User: The target is a DinB-like domain-containing protein from Bacillales.

Target sequence: MNNRDILLEQLRTCRNENGWFTSMASAVKGLTQKQADWKSNEEMNSVHEIVRHLNFYNERYLNRFLELQIARPKVDSNDDTFEPQEGEEGSWSEAVGAYDRTLERWIEAVEQADDDRMNKWTGDLTHLTIHNAYHIGQIVLIRKQQGSWDKKYGVS

Starting minibinder: SNAEISAEIQRLENLLWKKENEIDDLMMQLQPFTQKIPEELWTEEDRAEVASKESRKNELLREADVVRAEIERLKAIRAQ

Predicted structure:
């Protein structure tokens, strides 16, 4: 098994293929916008904020992987990545859709990349997929805290 | 000439893109600490790492602002 195959398995698991943890698709299934925007206290992030934060890094690293120099809003700190960008529509449905499309694009990009690019990017992609899995775990925990976790979405 | 101005804008946009990539990397590397790991759990190495990376990030943010201002200045000249 080469690095490409490992990273593809990790990306697919994060996107929509349950593995040893619940994928994002399963983790957010059935969650309403009110539930996604819920916070247990002011120091906690909502599910919606966490997905926005993941979209920020997944999209910017994908564009870098593809060498797409797309204009980027100014961001000063990691905390800013949880907040809506100015002029951005902040609907929960759009955030979920953006996550799925970006992960689909990542999978296609890794499938098509040459070995030199994969060797260069193995480290960053390893951290990206672990970062996604970390936050998916937080999402499931938040849903358990608020009482919106249906056991049928979990890993069987 | 407008061609020369456009070439300089492109050079500055490439420079900005590289600085923004470096900022993103530093933000990712700082994430464990920005997720509010209690400071009493930080080792001396962690404290030095945070200080170094925050300093470099702030330097890049200042440099990126200078590059953005120059890009806007040149765009305004070209539009005349």
């Amino acid at each position: 098994m080469n690095n490409r195959d490992i990273l593809l398995e990790q990306l697919r698991t994060c996107r929509n293929e349950n593995g040893w943890f619940t994928s994002m698709a399963s983790a957010v299934k059935g969650l309403t916008q009110k539930q996604a925007d819920w916070k247990s206290n002011e120091e906690m992030n909502s599910v919606h904020e966490i997905v926005r934060h993941l979209n920020f890094y997944n999209e910017r690293y994908l564009n870098r992987f593809l060498e797409l120099q797309i204009a980027r809003p100014k961001v000063d700190s990691n905390d800013d990545t949880f907040e809506p960008q100015e002029g951005e529509e902040g609907s929960w449905s759009e955030a979920v859709g953006a996550y799925d499309r970006t992960l689909e694009r990542w999978i296609e990009a890794v499938e098509q990349a040459d070995d030199d690019r994969m060797n260069k990017w193995t480290g960053d992609l390893t951290h990206l997929t672990i970062h996604n899995a970390y936050h998916i775990g937080q999402i499931v925990l938040i849903r358990k805290q608020q009482g919106s976790w249906d056991k049928k979405y979990g890993v069987s | 000439s407008n061609a020369e101005i456009s070439a300089e804008i492109q050079r500055l946009e490439n420079l900005l893109w590289k600085k923004e990539n470096e900022i993103d990397d530093l933000m990712m590397q700082l994430q464990p600490f920005t997720q509010k790991i209690p400071e009493e759990l930080w080792t001396e190495e962690d404290r030095a790492e945070v200080a170094s990376k925050e300093s470099r990030k702030n330097e890049l943010l200042r440099e990126a602002d200078v590059v953005r201002a120059e890009i806007e200045r040149l765009k305004a000249i070209r539009a005349q």

Model: All structures here are computed rather than measured, so every effect on binding is a prediction.

User: The first trial is Gln35Phe, in the binder's first helix, where the glutamine has no steady target contact. Is it predicted to be a stronger binder, a weaker binder, or no change?

Model: No real change is predicted, so the starting design remains the parent, the best so far. Phe35 packs against the target's Phe82 and His135, and binder Met27 gains a backbone hydrogen bond to target Asn78. These added contacts bring no evident benefit.

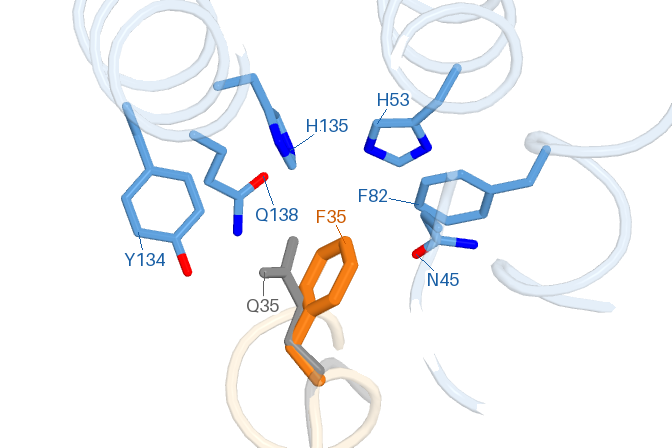
Gln35Phe near target Phe82 and His135, with the old side chain gray, the new one orange and target residues blue. The close-ups each come from a single predicted structure, whose polar contacts are dashed; the description keeps to bonds found in a majority of the models.

User: Also in the first helix, Glu13 only grazes the target's Gln69. Is the Glu13Phe variant predicted to bind more tightly than the parent?

Model: Yes, tighter binding is predicted, and it becomes the parent. Phe13 also just grazes Gln69, and binder Asp24 loses its salt bridge to target Arg72, so the contacts don't explain the gain.

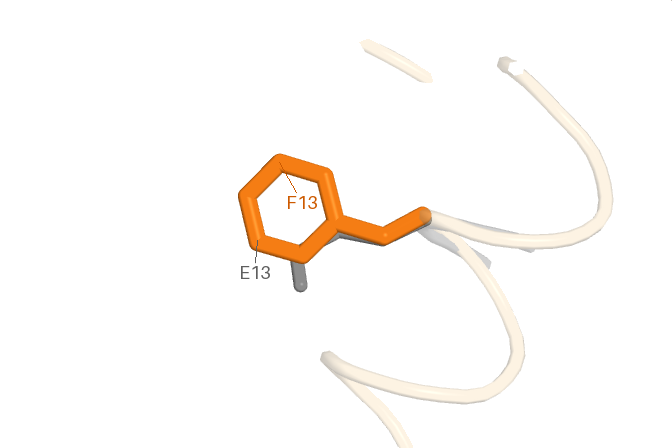
Glu13Phe, with no target residue close enough to be drawn.

User: Leu61, in the binder's second helix, rests against the target's Asp76. Which word fits the predicted binding of Leu61Tyr: stronger or weaker?

Model: Weaker, and by a large margin in the prediction. Tyr61 packs on target Lys74 and hydrogen-bonds to the backbone of Val75. Meanwhile, binder Trp17 and Glu20 lose polar links to target Arg72, though Asp24 regains one. The larger ring may disturb how this target loop sits against the binder.

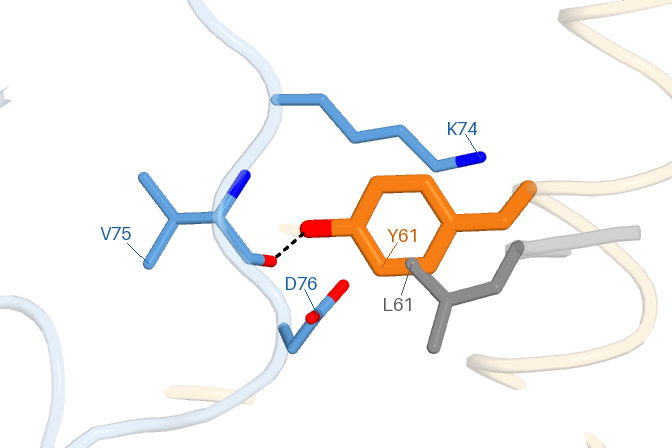
Leu61Tyr beside target Lys74, Val75 and Asp76.

User: Met27, in the first helix, packs against the target's Phe56, Tyr57, Val75 and Ser77. Would Met27Leu be expected to disrupt binding?

Model: Yes, predicted binding suffers. Leu27 keeps Ser77 and makes a backbone hydrogen bond to target Asn78, but loses Val75 and the aromatic rings. Methionine's long, flexible chain probably spans this site in a way that branched leucine cannot.

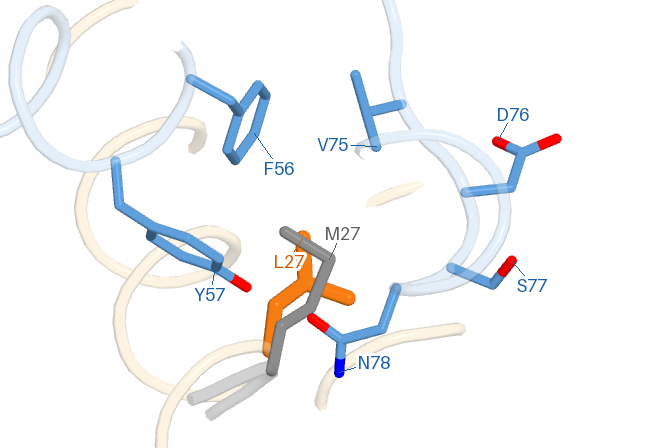
Met27Leu among target Phe56, Tyr57, Val75 and Ser77.

User: Next come Gln10His, Glu20Tyr, Asp24Glu and Gln31Asp together, all in the first helix. Gln10 brushes target Gln69, Glu20 and Asp24 form salt bridges with target Arg72 and Arg60 respectively, and Gln31 hydrogen-bonds to target His53 and packs on Asn78. What is the expected outcome relative to the parent?

Model: Binding is likely to be severely impaired. The variant has no reliably modelled pose, so its contacts can't be described. Altering both arginine partners at once may be costly, but no single mutation can be blamed.

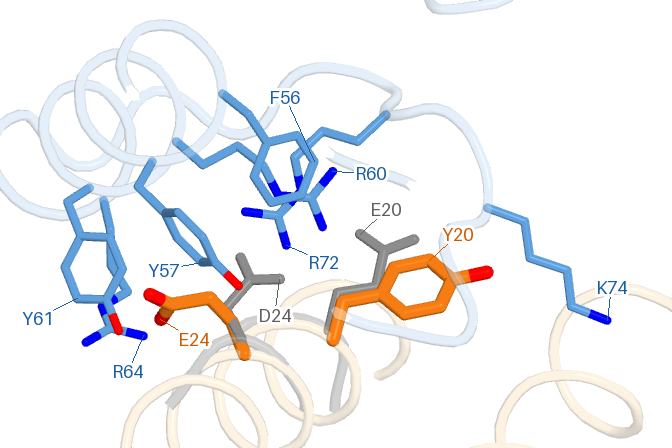
Asp24Glu and Glu20Tyr laid onto the parent's pose, near target Arg60, Arg64 and Arg72.

User: Now take Asp25Ser, Gln35Asn, Lys57Ser and Leu61Ile, across both helices. Asp25 bonds with the target's Tyr61 and Arg64, Gln35 with its Asp79, and Lys57 with the backbone of its Asp76, where Leu61 also packs. Does the prediction say stronger, weaker or unchanged?

Model: A much weaker binder is predicted, with no trustworthy placement on the target. The polar side chains all get shorter and some charges vanish, which could break several links together.

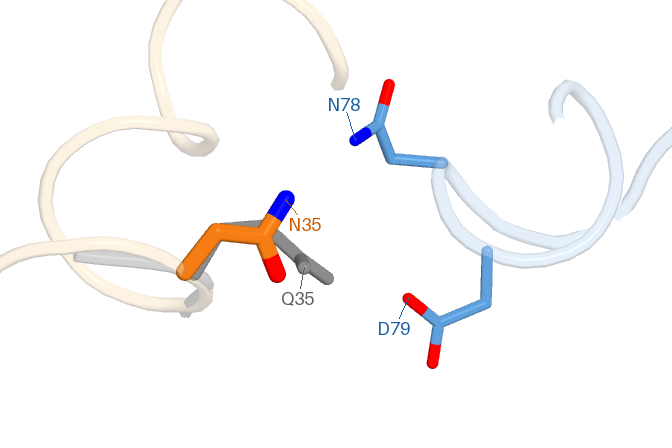
Gln35Asn laid onto the parent's pose, near target Asn78 and Asp79.

User: Arg68, in the second helix, packs against the target's Lys74, putting two positive charges close together. Is Arg68Tyr expected to bind more tightly?

Model: No, predicted binding is weaker. Tyr68 finds no lasting contact, and binder Glu20 stops packing on target Arg72. Arginine's packing may be worth more than the repulsion costs.

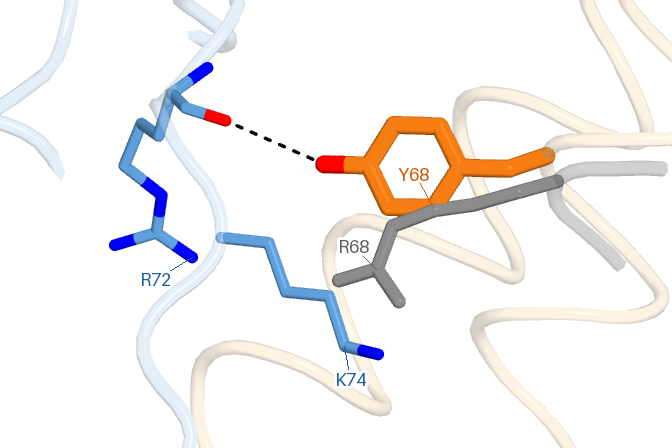
Arg68Tyr near target Arg72 and Lys74.

User: Consider Lys18Asp, Gln31Glu and Lys36Gln in the first helix, with Glu59Gln in the second. Lys18 and Glu59 have no steady target partners, Gln31 meets target His53 and Asn78, and Lys36 packs on target Tyr134. Is predicted binding stronger or weaker?

Model: Stronger, according to the prediction, and all four mutations pass into the new parent. Glu31 hydrogen-bonds to the target's His53, Asn78, His131 and His135. Gln36 keeps Tyr134, while Asp18 and Gln59 make no steady contact. Binder Gln35 also gains target Asn45 and Phe82. A carboxylate is well suited to accepting hydrogen bonds from histidines, so Glu31 is a plausible contributor, though its effect isn't isolated.

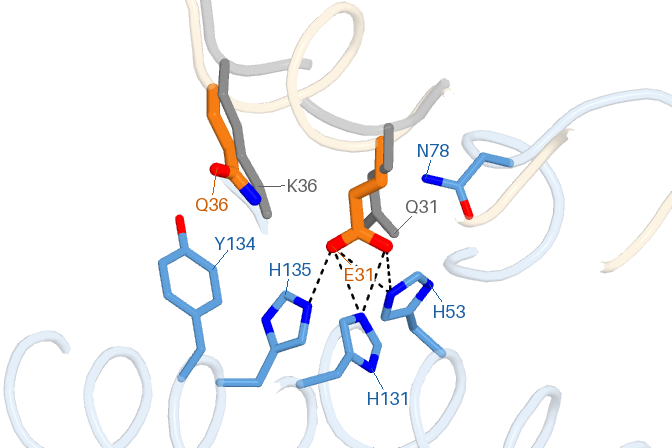
Gln31Glu and Lys36Gln by target His53, Asn78, His131, Tyr134 and His135.

User: The next set is Phe13Glu, Asn21Asp, Ser52Glu and Leu61Asn. In this parent, Phe13 packs on the target's Gln69, Ile70 and Ala71, and Asn21, in the same helix, bonds with its Arg64 and Arg72. In the second helix, Ser52 has no steady partner and Leu61 rests on target Asp76. Would the set be expected to disrupt binding?

Model: Yes, modelled binding is weakened. Asp21 forms salt bridges with both arginines, but Glu13 and Glu52 hold no contact, Asn61 only skims target Lys74 and Asp76, and binder Trp17 loses some packing. The lost packing may outweigh the new charge pairs.

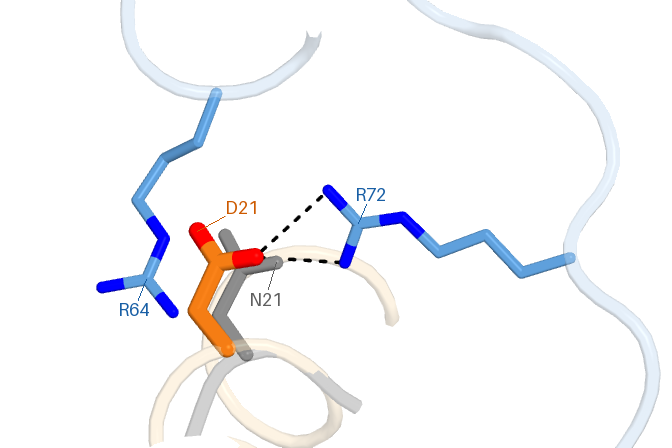
Asn21Asp beside target Arg64 and Arg72.

User: Glu20 packs against the target's Arg72 and forms a salt bridge with it. What is the expected outcome of Glu20Lys?

Model: Binding is likely to be far poorer than the parent's. Lys20 hardly reaches Arg72, and binder Phe13 and Trp17 come away from target Ile70. Reversing the charge probably turns attraction into repulsion along this arginine-rich surface.

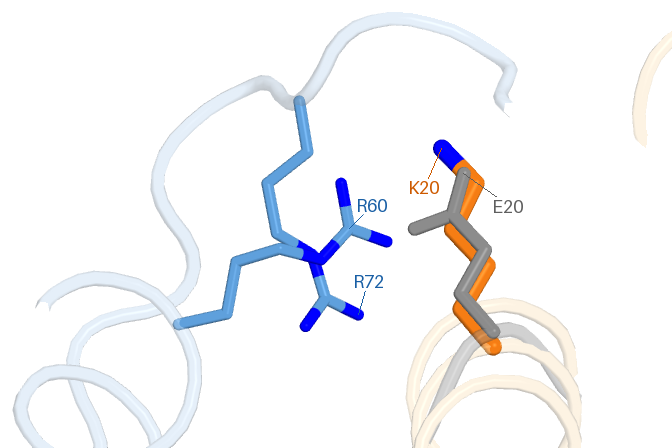
Glu20Lys near target Arg60 and Arg72.

User: Glu20Arg replaces that same partner of target Arg72. Where does the prediction place it: stronger, weaker or no change?

Model: It is a weaker binder in the prediction. Arg20 hydrogen-bonds to the backbone of target Val75 but lies near the like-charged Arg60, and the packing on target Ile70 is lost. The hydrogen bond may soften the penalty compared with lysine, yet neither positive residue seems to suit the site.

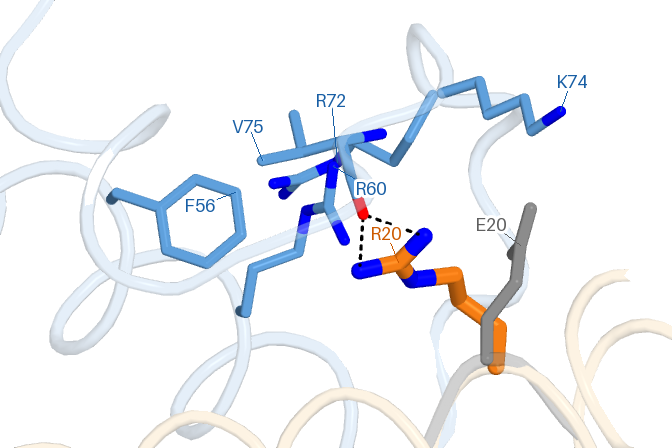
Glu20Arg among target Phe56, Arg60, Arg72, Lys74 and Val75.

User: Now combine Glu20Arg, Met27Leu, Glu31Asp and Gln36Met. On the target, Glu20 pairs with Arg72, Met27 packs from Phe56 and Tyr57 across to Asn78, Glu31 bonds with the histidines and Asn78, and Gln36 touches Tyr134. Is tighter binding predicted?

Model: No, predicted binding is far weaker, and the binder shifts position. Arg20 sits near target Arg60, Leu27 keeps only Tyr57, Asp31 holds the histidines but loses Asn78, and Met36 stays on Tyr134. Glu20Arg and Met27Leu were each unfavorable alone, so the drop can't be pinned on Asp31 or Met36.

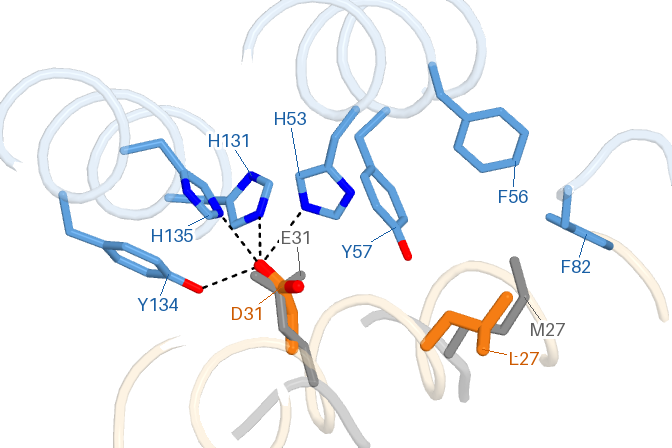
Met27Leu and Glu31Asp near target His53, Phe56, Tyr57, His131 and His135.

User: Leu61 still packs on the target's Asp76. On the current parent, is Leu61Tyr predicted to be stronger or weaker?

Model: Weaker binding is predicted. Tyr61 lies along target Lys74, Val75 and Asp76 and hydrogen-bonds to the Val75 backbone, while binder Phe13 and Trp17 lose target Ile70. In both backgrounds, the ring's local gains come with losses along the first helix, suggesting that it is too bulky.

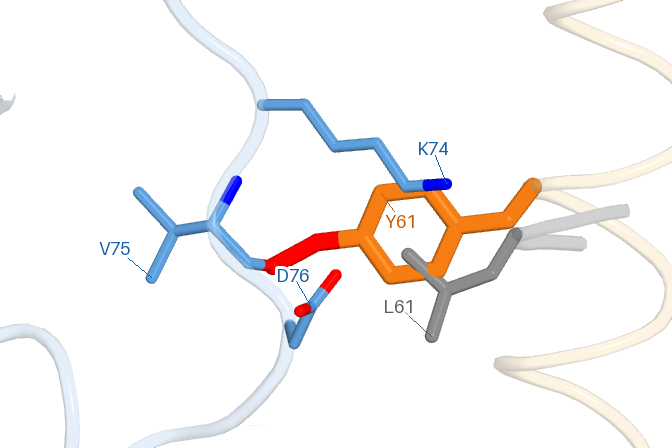
Leu61Tyr on the current parent, beside target Lys74, Val75 and Asp76.

User: Phe13 packs against the target's Gln69, Ile70 and Ala71. Would Phe13Glu by itself be expected to disrupt binding?

Model: No, it enhances predicted binding and gives the new parent. Glu13 merely brushes Gln69. Binder Asn14 gains a hydrogen bond to Gln69, Asp24 packs on target Phe56, and Trp17 trades target Ile70 and Arg72 for Arg64. The opposite swap helped earlier, so the preference seems to depend on the rest of the binder, and the contacts don't clearly explain why.

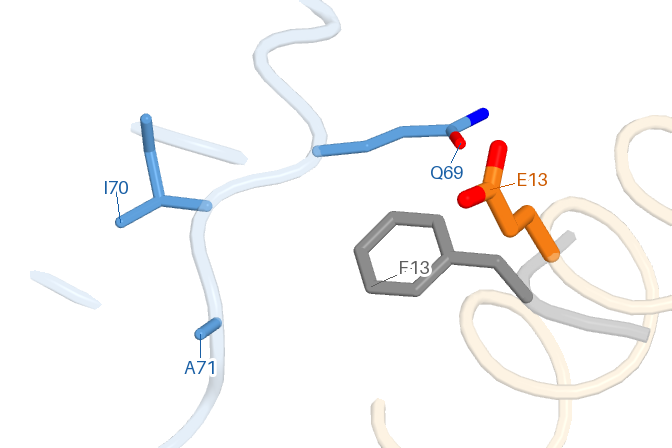
Phe13Glu near target Gln69, Ile70 and Ala71.

User: Asn14, in the first helix, now hydrogen-bonds to the target's Gln69. What is the expected outcome of Asn14Ser?

Model: Binding is likely impaired. Ser14 scarcely touches Gln69, and binder Asp24 loses target Phe56, although several contacts with target Arg72 return. Serine is probably too short to keep the hydrogen bond.

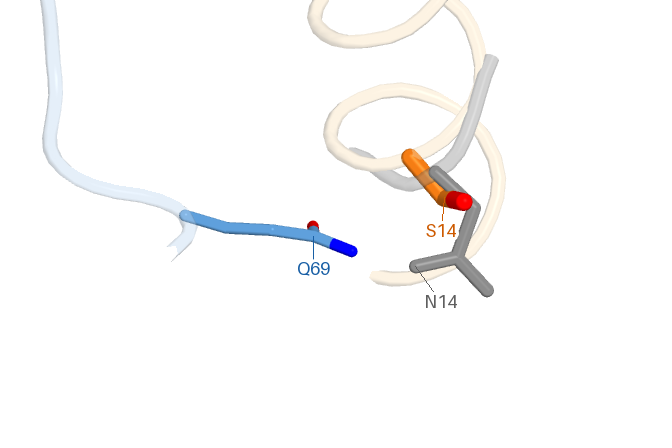
Asn14Ser beside target Gln69.

User: Leu61Ala shrinks the side chain that rests on target Asp76. Is the predicted result a stronger binder, a weaker one, or no change?

Model: A weaker binder is predicted. Ala61 has no steady target contact, and the rest of the interface holds. Taken with the tyrosine results, this suggests that leucine is large enough to reach the loop without disturbing it.

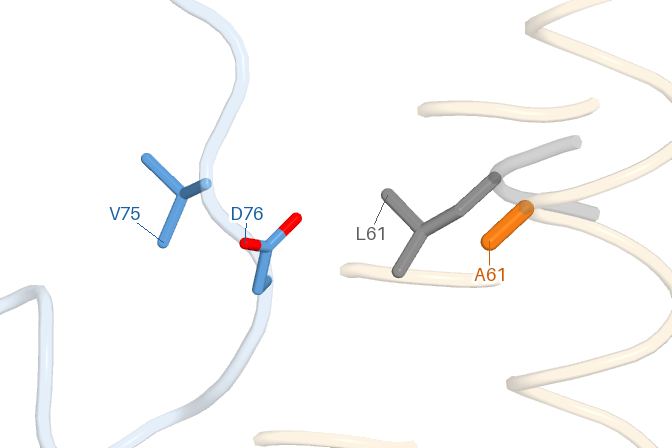
Leu61Ala near target Val75 and Asp76.

User: Take Glu20Gln, Asp25Asn, Gln35His and Asp65Asn together. On the target, Glu20 packs on Arg72, Asp25 bonds with Tyr61 and Arg64, Gln35 meets Asn45, Asp79 and Phe82, and Asp65, from the second helix, forms a salt bridge with Lys74. Is this variant predicted to bind more tightly?

Model: No, modelled binding is far weaker. Gln20 still packs on Arg72, but Asn25 replaces the Arg64 salt bridge with a hydrogen bond, and Asn65 nearly leaves Lys74. His35 keeps Asp79 and Phe82 while exchanging Asn45 for Asn78. Removing so much negative charge opposite a positive surface is the likely cause, though the individual effects aren't separated.

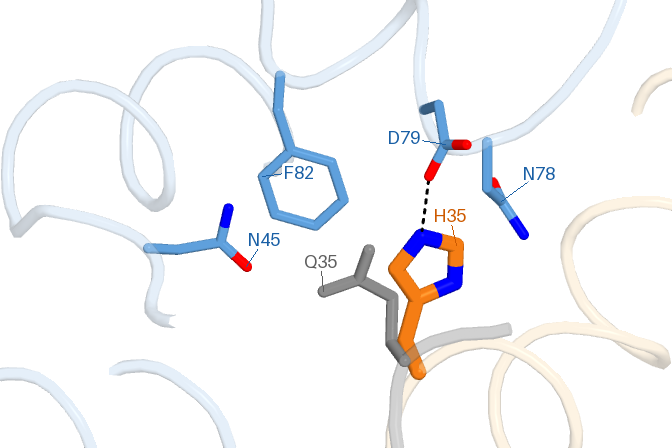
Gln35His among target Asn45, Asn78, Asp79 and Phe82.

User: Which design is best overall, and what does this target want from a binder?

Model: The best is the parent obtained with Phe13Glu, which is predicted to bind far better than the start. With position 13 back to glutamate, it differs from the start by Lys18Asp, Gln31Glu, Lys36Gln and Glu59Gln.

Final sequence: SNAEISAEIQRLENLLWDKENEIDDLMMQLEPFTQQIPEELWTEEDRAEVASKESRKNQLLREADVVRAEIERLKAIRAQ

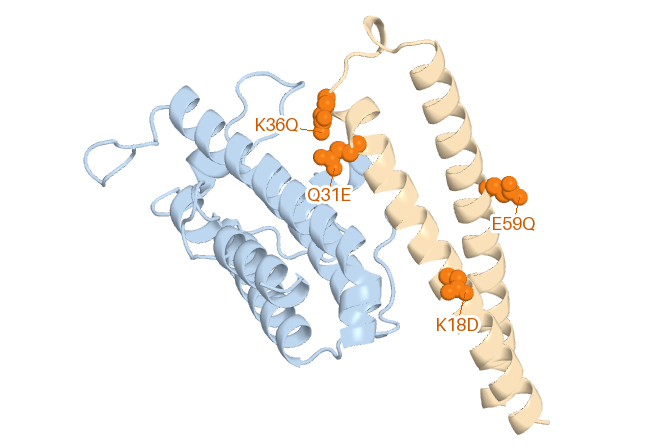
The whole final complex, with the target pale blue, the binder pale orange and side chains that differ from the start as orange spheres.

The predictions favor acidic binder residues opposite the target's basic patch: Glu20 by Arg72, Asp24 by Arg60 and Arg72, Asp25 by Arg64, and Asp65 by Lys74. They also favor a design with Glu31 among the target's His53, His131 and His135, though that mutation was only assessed alongside others.

For packing, they favor flexible Met27 against target Phe56 and Tyr57, medium-sized Leu61 against target Asp76, and arginine over tyrosine at binder position 68. Asn14 supplies the reach to hydrogen-bond with target Gln69. Binder Trp17, on target Arg64, and Met28, on target Tyr57 and His131, also carry the modelled interface but were never varied.

The predictions argue against a positive charge at binder position 20, neutralizing several acids together, leucine at 27, and tyrosine or alanine at 61. Aromatic residues at 13 or 35 offer no dependable gain, even when they add contacts.